# Fitting a minibinder to a bacterial inorganic diphosphatase

How do you cover a surface that mixes oily side chains with acidic loops and exposed backbone? Nonpolar groups benefit from being buried, while charged and polar ones need a partner to replace the water they lose. That is the problem at this site on a bacterial inorganic diphosphatase, the enzyme that splits pyrophosphate into phosphate.

The structures and binding effects here are all computed, so treat them as plausible guesses rather than measurements.

The target sequence: MNSALFSLPAWHQPSGHLHVVIETPKGSRNKFAYDPETQLFKLKGTLPEGSSFPYDFGFVPSTLGPDGDPLDVLVLMDAPAFAGCLLEARLIGAIEAEQTENGHTERNDRLLAVSASSRQHQHLHDTTDLPAQLLQEIEHFFRSYNEAAGRQFVPVRRVGAKRARTLVEHAQQAFRKAAP

The starting minibinder, 64 residues long: MDSAVELYRILRLAKRIMRSPPPPNPADIEKFERLKEEFKRKYGDGAEEALEKYIAKIARRRRQ

Folding the sequences together gives this model.
């Protein structure tokens, strides 16, 4: 059952929505992530007092990003999910970014999506629909989060749904080439 | 075990080795080589070659 998480389709075929497996729910000080070695959701760390994840954070199954992990996604939801929750989301864009650690820089993009079940966020279809302040707050969270871990996070650009879909499609291709 | 799980196990171990201070943990190296050999045996030379190309790509970015 848990081993299928990585092999689930990236898209829900009937709706065309993105599949997301939630790892860390909104409001959590604890970062949880799926561990392929144990095949469990593992506590990876705890944020400093006063800091918490601003939105549900998870990954897109059947994708392989440039850092060797599946693509990461923040999901706008009316209420938090839980680690291991599979949901359908409308992909609305991404924050393209770079992360530097020990002099090495790599792409570290964050997809943005809205839960297909949201009552509060039905009107959001593209990052241009989001308040600039909300996007700034998300970028600030990842900057602070990475700084506490000894890494520098640099947002490069905010992109809409069309570019974000291309990012997913490229990562799906990379996954298909690497996974037998 | 799912081939995707096996792939991510190998990739995450490769990243841990690359991010560790020298010298690398010998147990991690031994495990990494064992997992790659098992991957090759189970999925063939083509799958191992694709894996090695991806690992090399990650390693090049780390060195820069």
């Amino acid at each position: 059952m848990n081993s299928a998480l990585f092999s689930l389709p990236a898209w829900h075929q009937p709706s065309g929505h993105l599949h997301v497996v939630i790892e860390t729910p909104k409001g959590s000080r604890n970062k949880f992530a799926y561990d392929p070695e144990t095949q469990l959701f593992k506590l990876k760390g705890t944020l400093p007092e006063g800091s918490s994840f601003p939105y549900d954070f998870g990954f897109v199954p059947s994708t392989l990003g440039p850092d060797g992990d599946p693509l990461d996604v923040l999901v706008l939801m009316d209420a938090p999910a839980f680690a291991g929750c599979l949901l359908e989301a409308r992909l609305i864009g991404a924050i393209e970014a770079e992360q530097t650690e020990n002099g090495h820089t790599e792409r570290n993009d964050r997809l943005l999506a809205v839960s297909a079940s949201s009552r509060q966020h039905q009107h959001l279809h593209d990052t241009t629909d989001l308040p600039a302040q909300l996007l700034q707050e998300i970028e600030h969270f990842f900057r602070s989060y990475n700084e506490a871990a000894g890494r520098q996070f640099v947002p490069v650009r905010r992109v809409g749904a069309k570019r974000a879909r291309t990012l997913v499609e490229h990562a799906q291709q990379a996954f298909r080439k690497a996974a037998p | 075990m799912d081939s995707a799980v096996e792939l991510y196990r190998i990739l995450r171990l490769a990243k841990r080795i690359m991010r560790s201070p020298p010298p690398p943990n010998p147990a991690d190296i031994e495990k990494f080589e064992r997992l790659k050999e098992e991957f090759k045996r189970k999925y063939g030379d083509g799958a191992e070659e694709a894996l090695e190309k991806y690992i090399a790509k990650i390693a090049r970015r780390r060195r820069q």

The binder has three helices, and the first makes most of the contacts. Each variant is built on and compared with the best design so far, called the reference.

## A4L

Binder A4, near the beginning of helix 1, rests against target F6 and F175. Replacing it with the larger leucine appears to impair predicted binding, so the starting design remains the reference.

Leucine keeps both aromatic neighbors and reaches target S7. Elsewhere, binder D2 loses its hydrogen bond to that serine, binder L11 leaves target G68, and binder K15 trades a backbone hydrogen bond with target D67 for a salt bridge. The extra bulk may nudge the helix out of its seat.

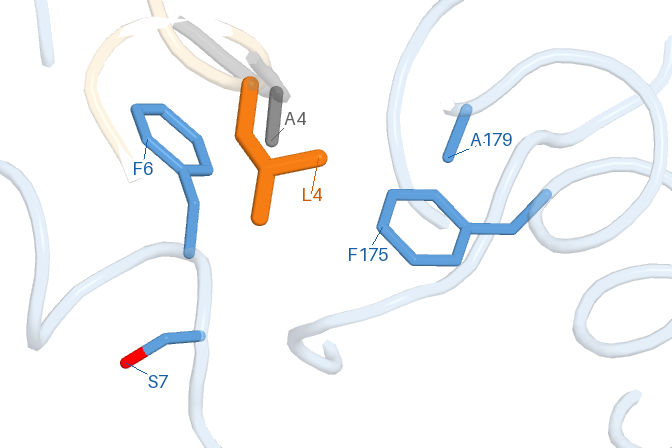
A4L beside target F6, S7 and F175, with the old side chain in gray, the new one in orange and target residues in blue. In every panel, a dashed line is a polar contact in that particular model; the description keeps to bonds found in a majority of the models.

## D2N/L11E/R61K

Binder D2 touches target S3 and hydrogen-bonds to target S7. L11, in helix 1, lies against target G68, and R61, in helix 3, bonds through its backbone to target H104. With all three mutated, the modelled grip loosens sharply, and the variant is dropped.

No reliable bound arrangement emerges. Putting glutamate near the target's acidic D67 and D69 is a plausible cause, but this variant cannot separate the three mutations.

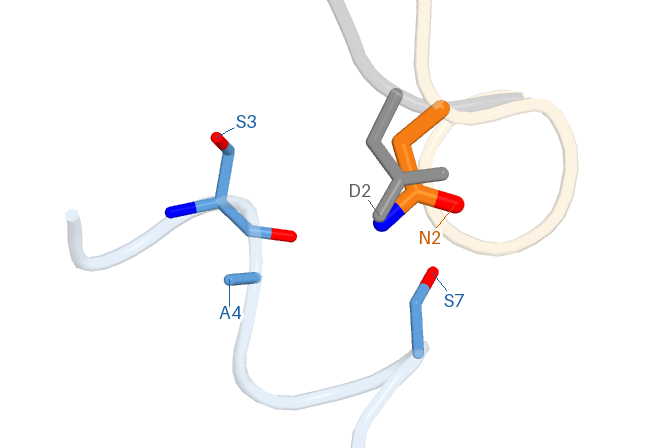
D2N near target S3, A4 and S7, with the variant laid onto the reference pose.

## F39P/I58N/R62Y

Binder F39, in helix 2, contacts target P180, while I58, in helix 3, grazes target P66, D67 and G68. In the binder's tail, the backbone of R62 hydrogen-bonds to target H104. Computed affinity after F39P/I58N/R62Y stands far below that of the reference, which stays in place.

The binder cannot be placed with confidence, so contacts offer no explanation. Proline tends to break helices and asparagine is a poor substitute for a nonpolar residue, so the fold itself may suffer.

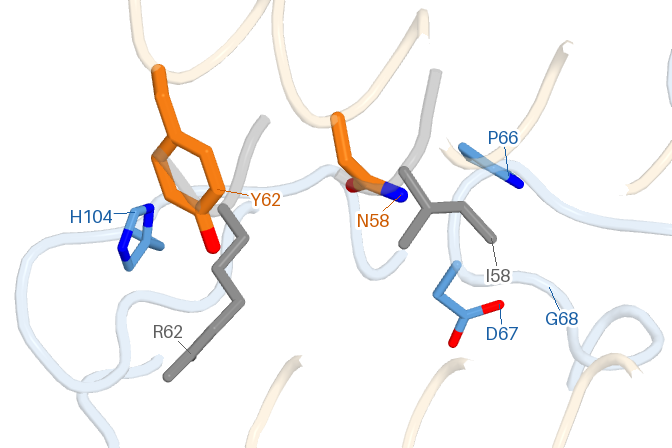
I58N and R62Y laid onto the reference pose, with target P66, D67, G68 and H104.

## R61K

This variant changes only binder R61, whose backbone bonds to target H104, and preserves its positive charge. Predicted affinity stays about the same, and the mutation is not kept.

Lysine gives up that bond and only brushes target T105, suggesting that the bond contributes little. The result also points toward D2N, L11E or their combination as the earlier source of trouble.

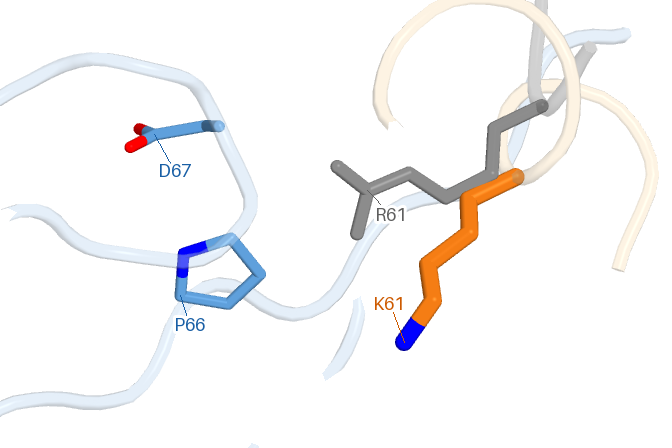
R61K with target P66 and D67.

## R12A

Binder R12, in helix 1, hydrogen-bonds to the backbone of target Y34, leans on target P36 and forms a salt bridge with target D69. Trimming it to alanine appears to improve predicted binding, and this variant becomes the reference.

Alanine only skims target P36. However, binder S3 moves from target P180 to target A179, bonding to its backbone, and binder A50 meets target A178, while binder V5 loses some packing. Removing the long side chain may let the binder settle differently. Arginine's polar contacts may also have failed to repay the cost of shedding water.

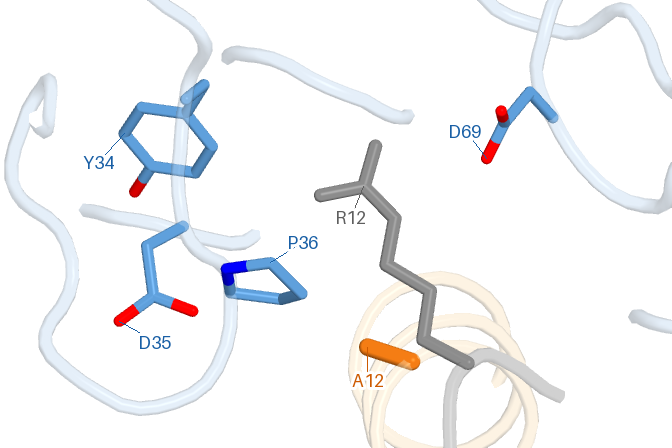
R12A with target Y34, D35, P36 and D69.

## G46A

Binder G46, in helix 3, makes only glancing contact with target K177. With alanine here, the expected grip neither tightens nor loosens appreciably, and the reference keeps glycine.

The contact remains marginal. Alanine generally suits a helix better than glycine, but its methyl group seems to find little to touch on the target.

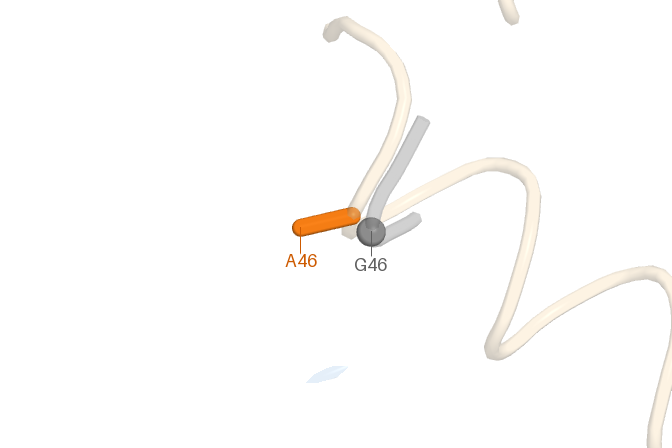
G46A, with no target residue near enough to be drawn.

## R62K

In the current reference, binder R62 sits in the tail, just brushing target N102. Modelled affinity after R62K stands below that of the reference, so arginine stays.

Lysine has no persistent contact with the target. Since arginine had so little to begin with, the contacts do not explain this loss.

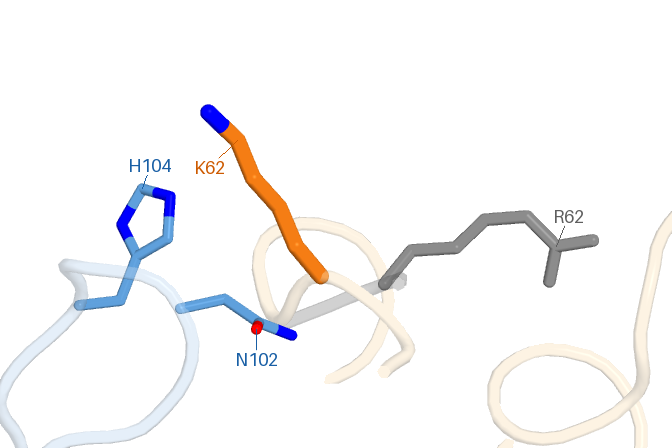
R62K with target N102 and H104.

## A47M

Binder A47, in helix 3, sits against target P180, the last residue of that chain. With methionine in its place, predicted affinity goes down steeply, and the mutation is discarded.

Methionine touches both target A179 and P180, and helix 1 picks up some new packing. But binder S3 loses its hold on target A179, including the backbone hydrogen bond, and binder L11 parts from target G68. The longer side chain probably crowds a spot where the proteins already fit closely.

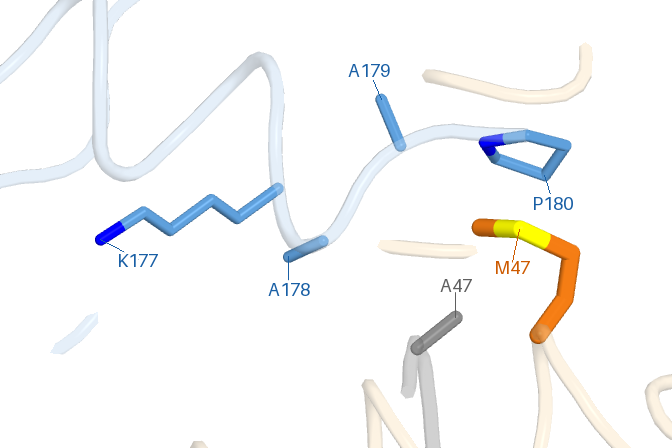
A47M with target K177, A178, A179 and P180.

## A4K/F39I/R63T

Binder A4 nestles against target F6 and F175, whereas binder F39 and R63 only graze target A178 and N102, respectively. Mutating them together appears to impair predicted binding severely, leaving the reference unchanged.

The new lysine keeps the aromatic contacts and hydrogen-bonds to target S62 and the backbone of target F6 and S7. The other two residues remain peripheral. Yet the whole pose shifts, again separating binder S3 from target A179 and binder L11 from target G68. Bulk at position 4 would fit the A4L result, although lysine cannot be assigned the blame alone.

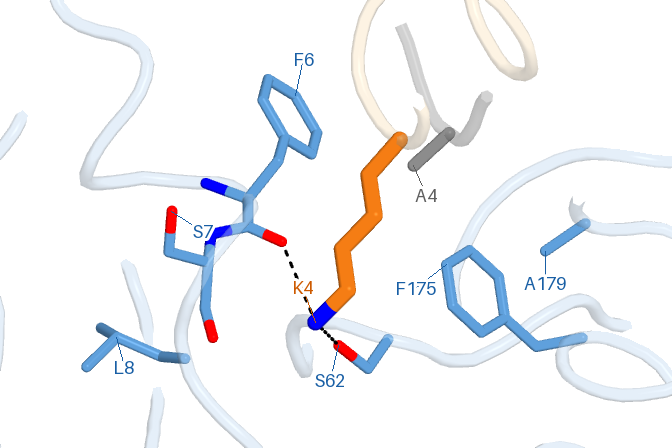
A4K among target F6, S7, S62 and F175.

## M18L

Binder M18, late in helix 1, has only a light contact with target E101. The predicted grip of the M18L variant loosens greatly, so methionine is retained.

Leucine makes no lasting target contact, and the backbone of binder R60 loses a hydrogen bond to target H104. A branched side chain might alter how the binder's helices pack, but the visible changes hardly account for so large an effect.

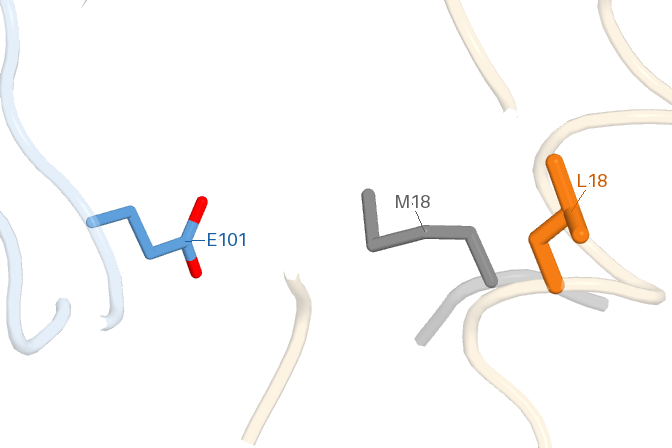
M18L with target E101.

## Y8Q

Binder Y8 projects from helix 1 into a nonpolar cluster of target F6, P36, L64, P70 and F175, and hydrogen-bonds to the backbone of target T63. Computed affinity after Y8Q stands far below that of the reference, and the variant is set aside.

No dependable pose is found. Glutamine can still form hydrogen bonds, but it lacks the broad, flat ring that probably anchors the binder in this pocket.

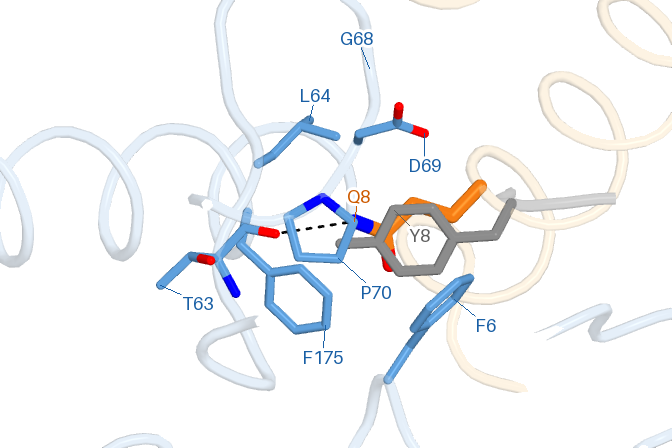
Y8Q among target F6, T63, L64, P70 and F175.

## Y8F

Phenylalanine keeps the ring of binder Y8 and removes the hydroxyl available to bond with target T63. Predicted affinity goes up, and Y8F joins R12A in the reference.

The ring retains all its nonpolar neighbors and also touches target D69. Together with Y8Q, this suggests that aromatic packing is what matters here. The hydroxyl may cost more to bury than its hydrogen bond returns.

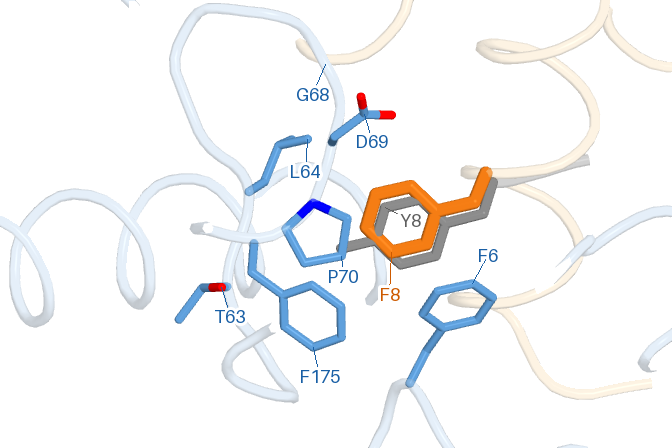
Y8F among target F6, T63, L64, D69, P70 and F175.

## L13V

Binder L13 lies in helix 1 without any consistent target contact. Shortening it to valine appears to impair modelled binding, and leucine stays.

Valine touches target E37, and binder R16 gains a salt bridge to the same residue. Despite this and some added packing, binder S3 loses its hydrogen bonds to the backbone of target A179 and P180. Valine is less comfortable in helices than leucine, and it may shift helix 1 at the expense of those bonds.

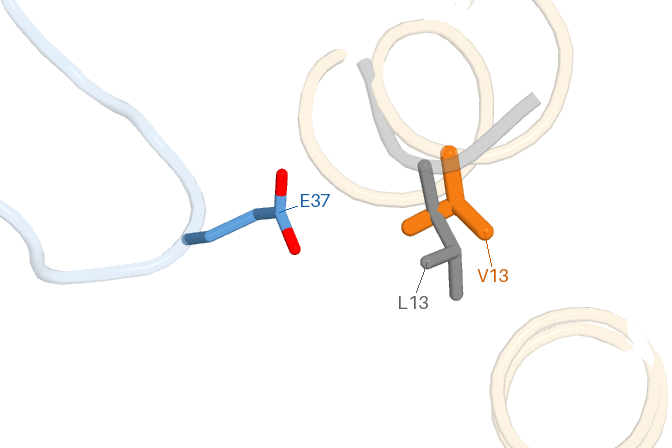
L13V with target E37.

## R61K

Binder R61 now lies against target E106, giving the lysine swap a different setting. The computed grip is essentially unchanged, and the reference keeps arginine.

Lysine maintains the contact and adds a salt bridge with target E106. Such a pair may be worth little where water competes for both charges.

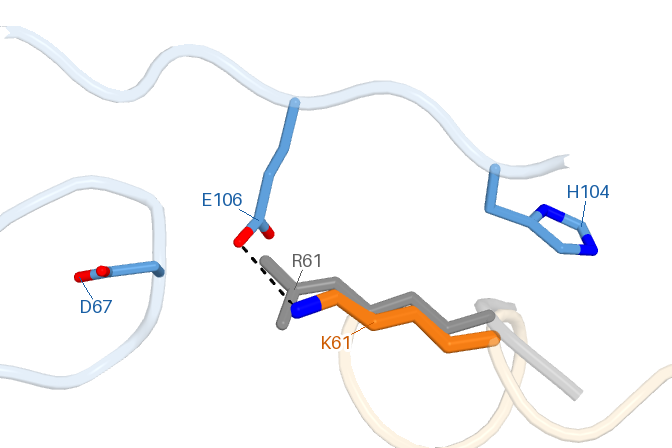
R61K with target D67, H104 and E106.

## V5D/F39Y/R61K

Binder V5, in helix 1, skims target S3, F6, P36 and Q39. Binder F39 just reaches target A178, and binder R61 rests on target E106. Predicted affinity after V5D/F39Y/R61K stands above that of the reference, and all three are carried forward.

Aspartate hydrogen-bonds to target N2, and tyrosine to the backbone of target A178. Lysine pairs with target E106, touches target H104 and bonds through its backbone to target N102. Binder F8 loses contact with target P36. Because R61K alone makes little difference, the new polar contacts at positions 5 and 39 are likely contributors, but neither is tested separately and the three may cooperate.

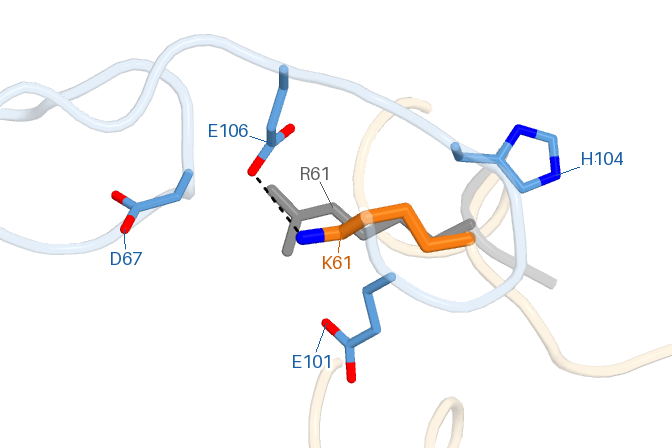
R61K within V5D/F39Y/R61K, with target D67, E101, H104 and E106.

## The resulting design

The best design overall carries V5D/Y8F/R12A/F39Y/R61K. It is predicted to bind far better than the starting design, and its interface is modelled with confidence.

Its sequence: MDSADELFRILALAKRIMRSPPPPNPADIEKFERLKEEYKRKYGDGAEEALEKYIAKIARKRRQ

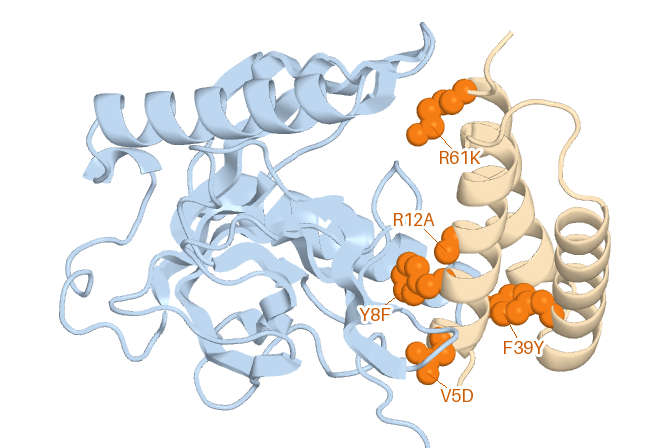
The whole final complex, with the target in pale blue, the binder in pale orange and side chains that differ from the start as orange spheres.

## What this target wants from a binder

The predictions favor an aromatic anchor at binder position 8, facing target F6, L64, P70 and F175. Phenylalanine fares better than tyrosine, and glutamine far worse. They also favor alanine at binder positions 4, 12 and 47, where larger side chains make more contacts yet give weaker predicted binding.

Polar groups line the rim. In the final model, binder R9 and K31 pair with target E37, binder K15 with target D69, and binder R19 with target E101, though none of these binder residues is mutated. Binder S3 and Y39 hydrogen-bond to the target's C-terminal backbone. Binder D5 and Y39 are favored as part of a combination, while position 61 accepts either arginine or lysine.

The predictions argue against changes that pull binder S3 from the target's C-terminus or binder L11 from target G68. An acid at position 11 and proline in helix 2 are suspect, though seen only alongside other mutations. Finally, they favor keeping binder L13, M18 and R62, where even conservative swaps lower predicted affinity despite little direct contact with the target.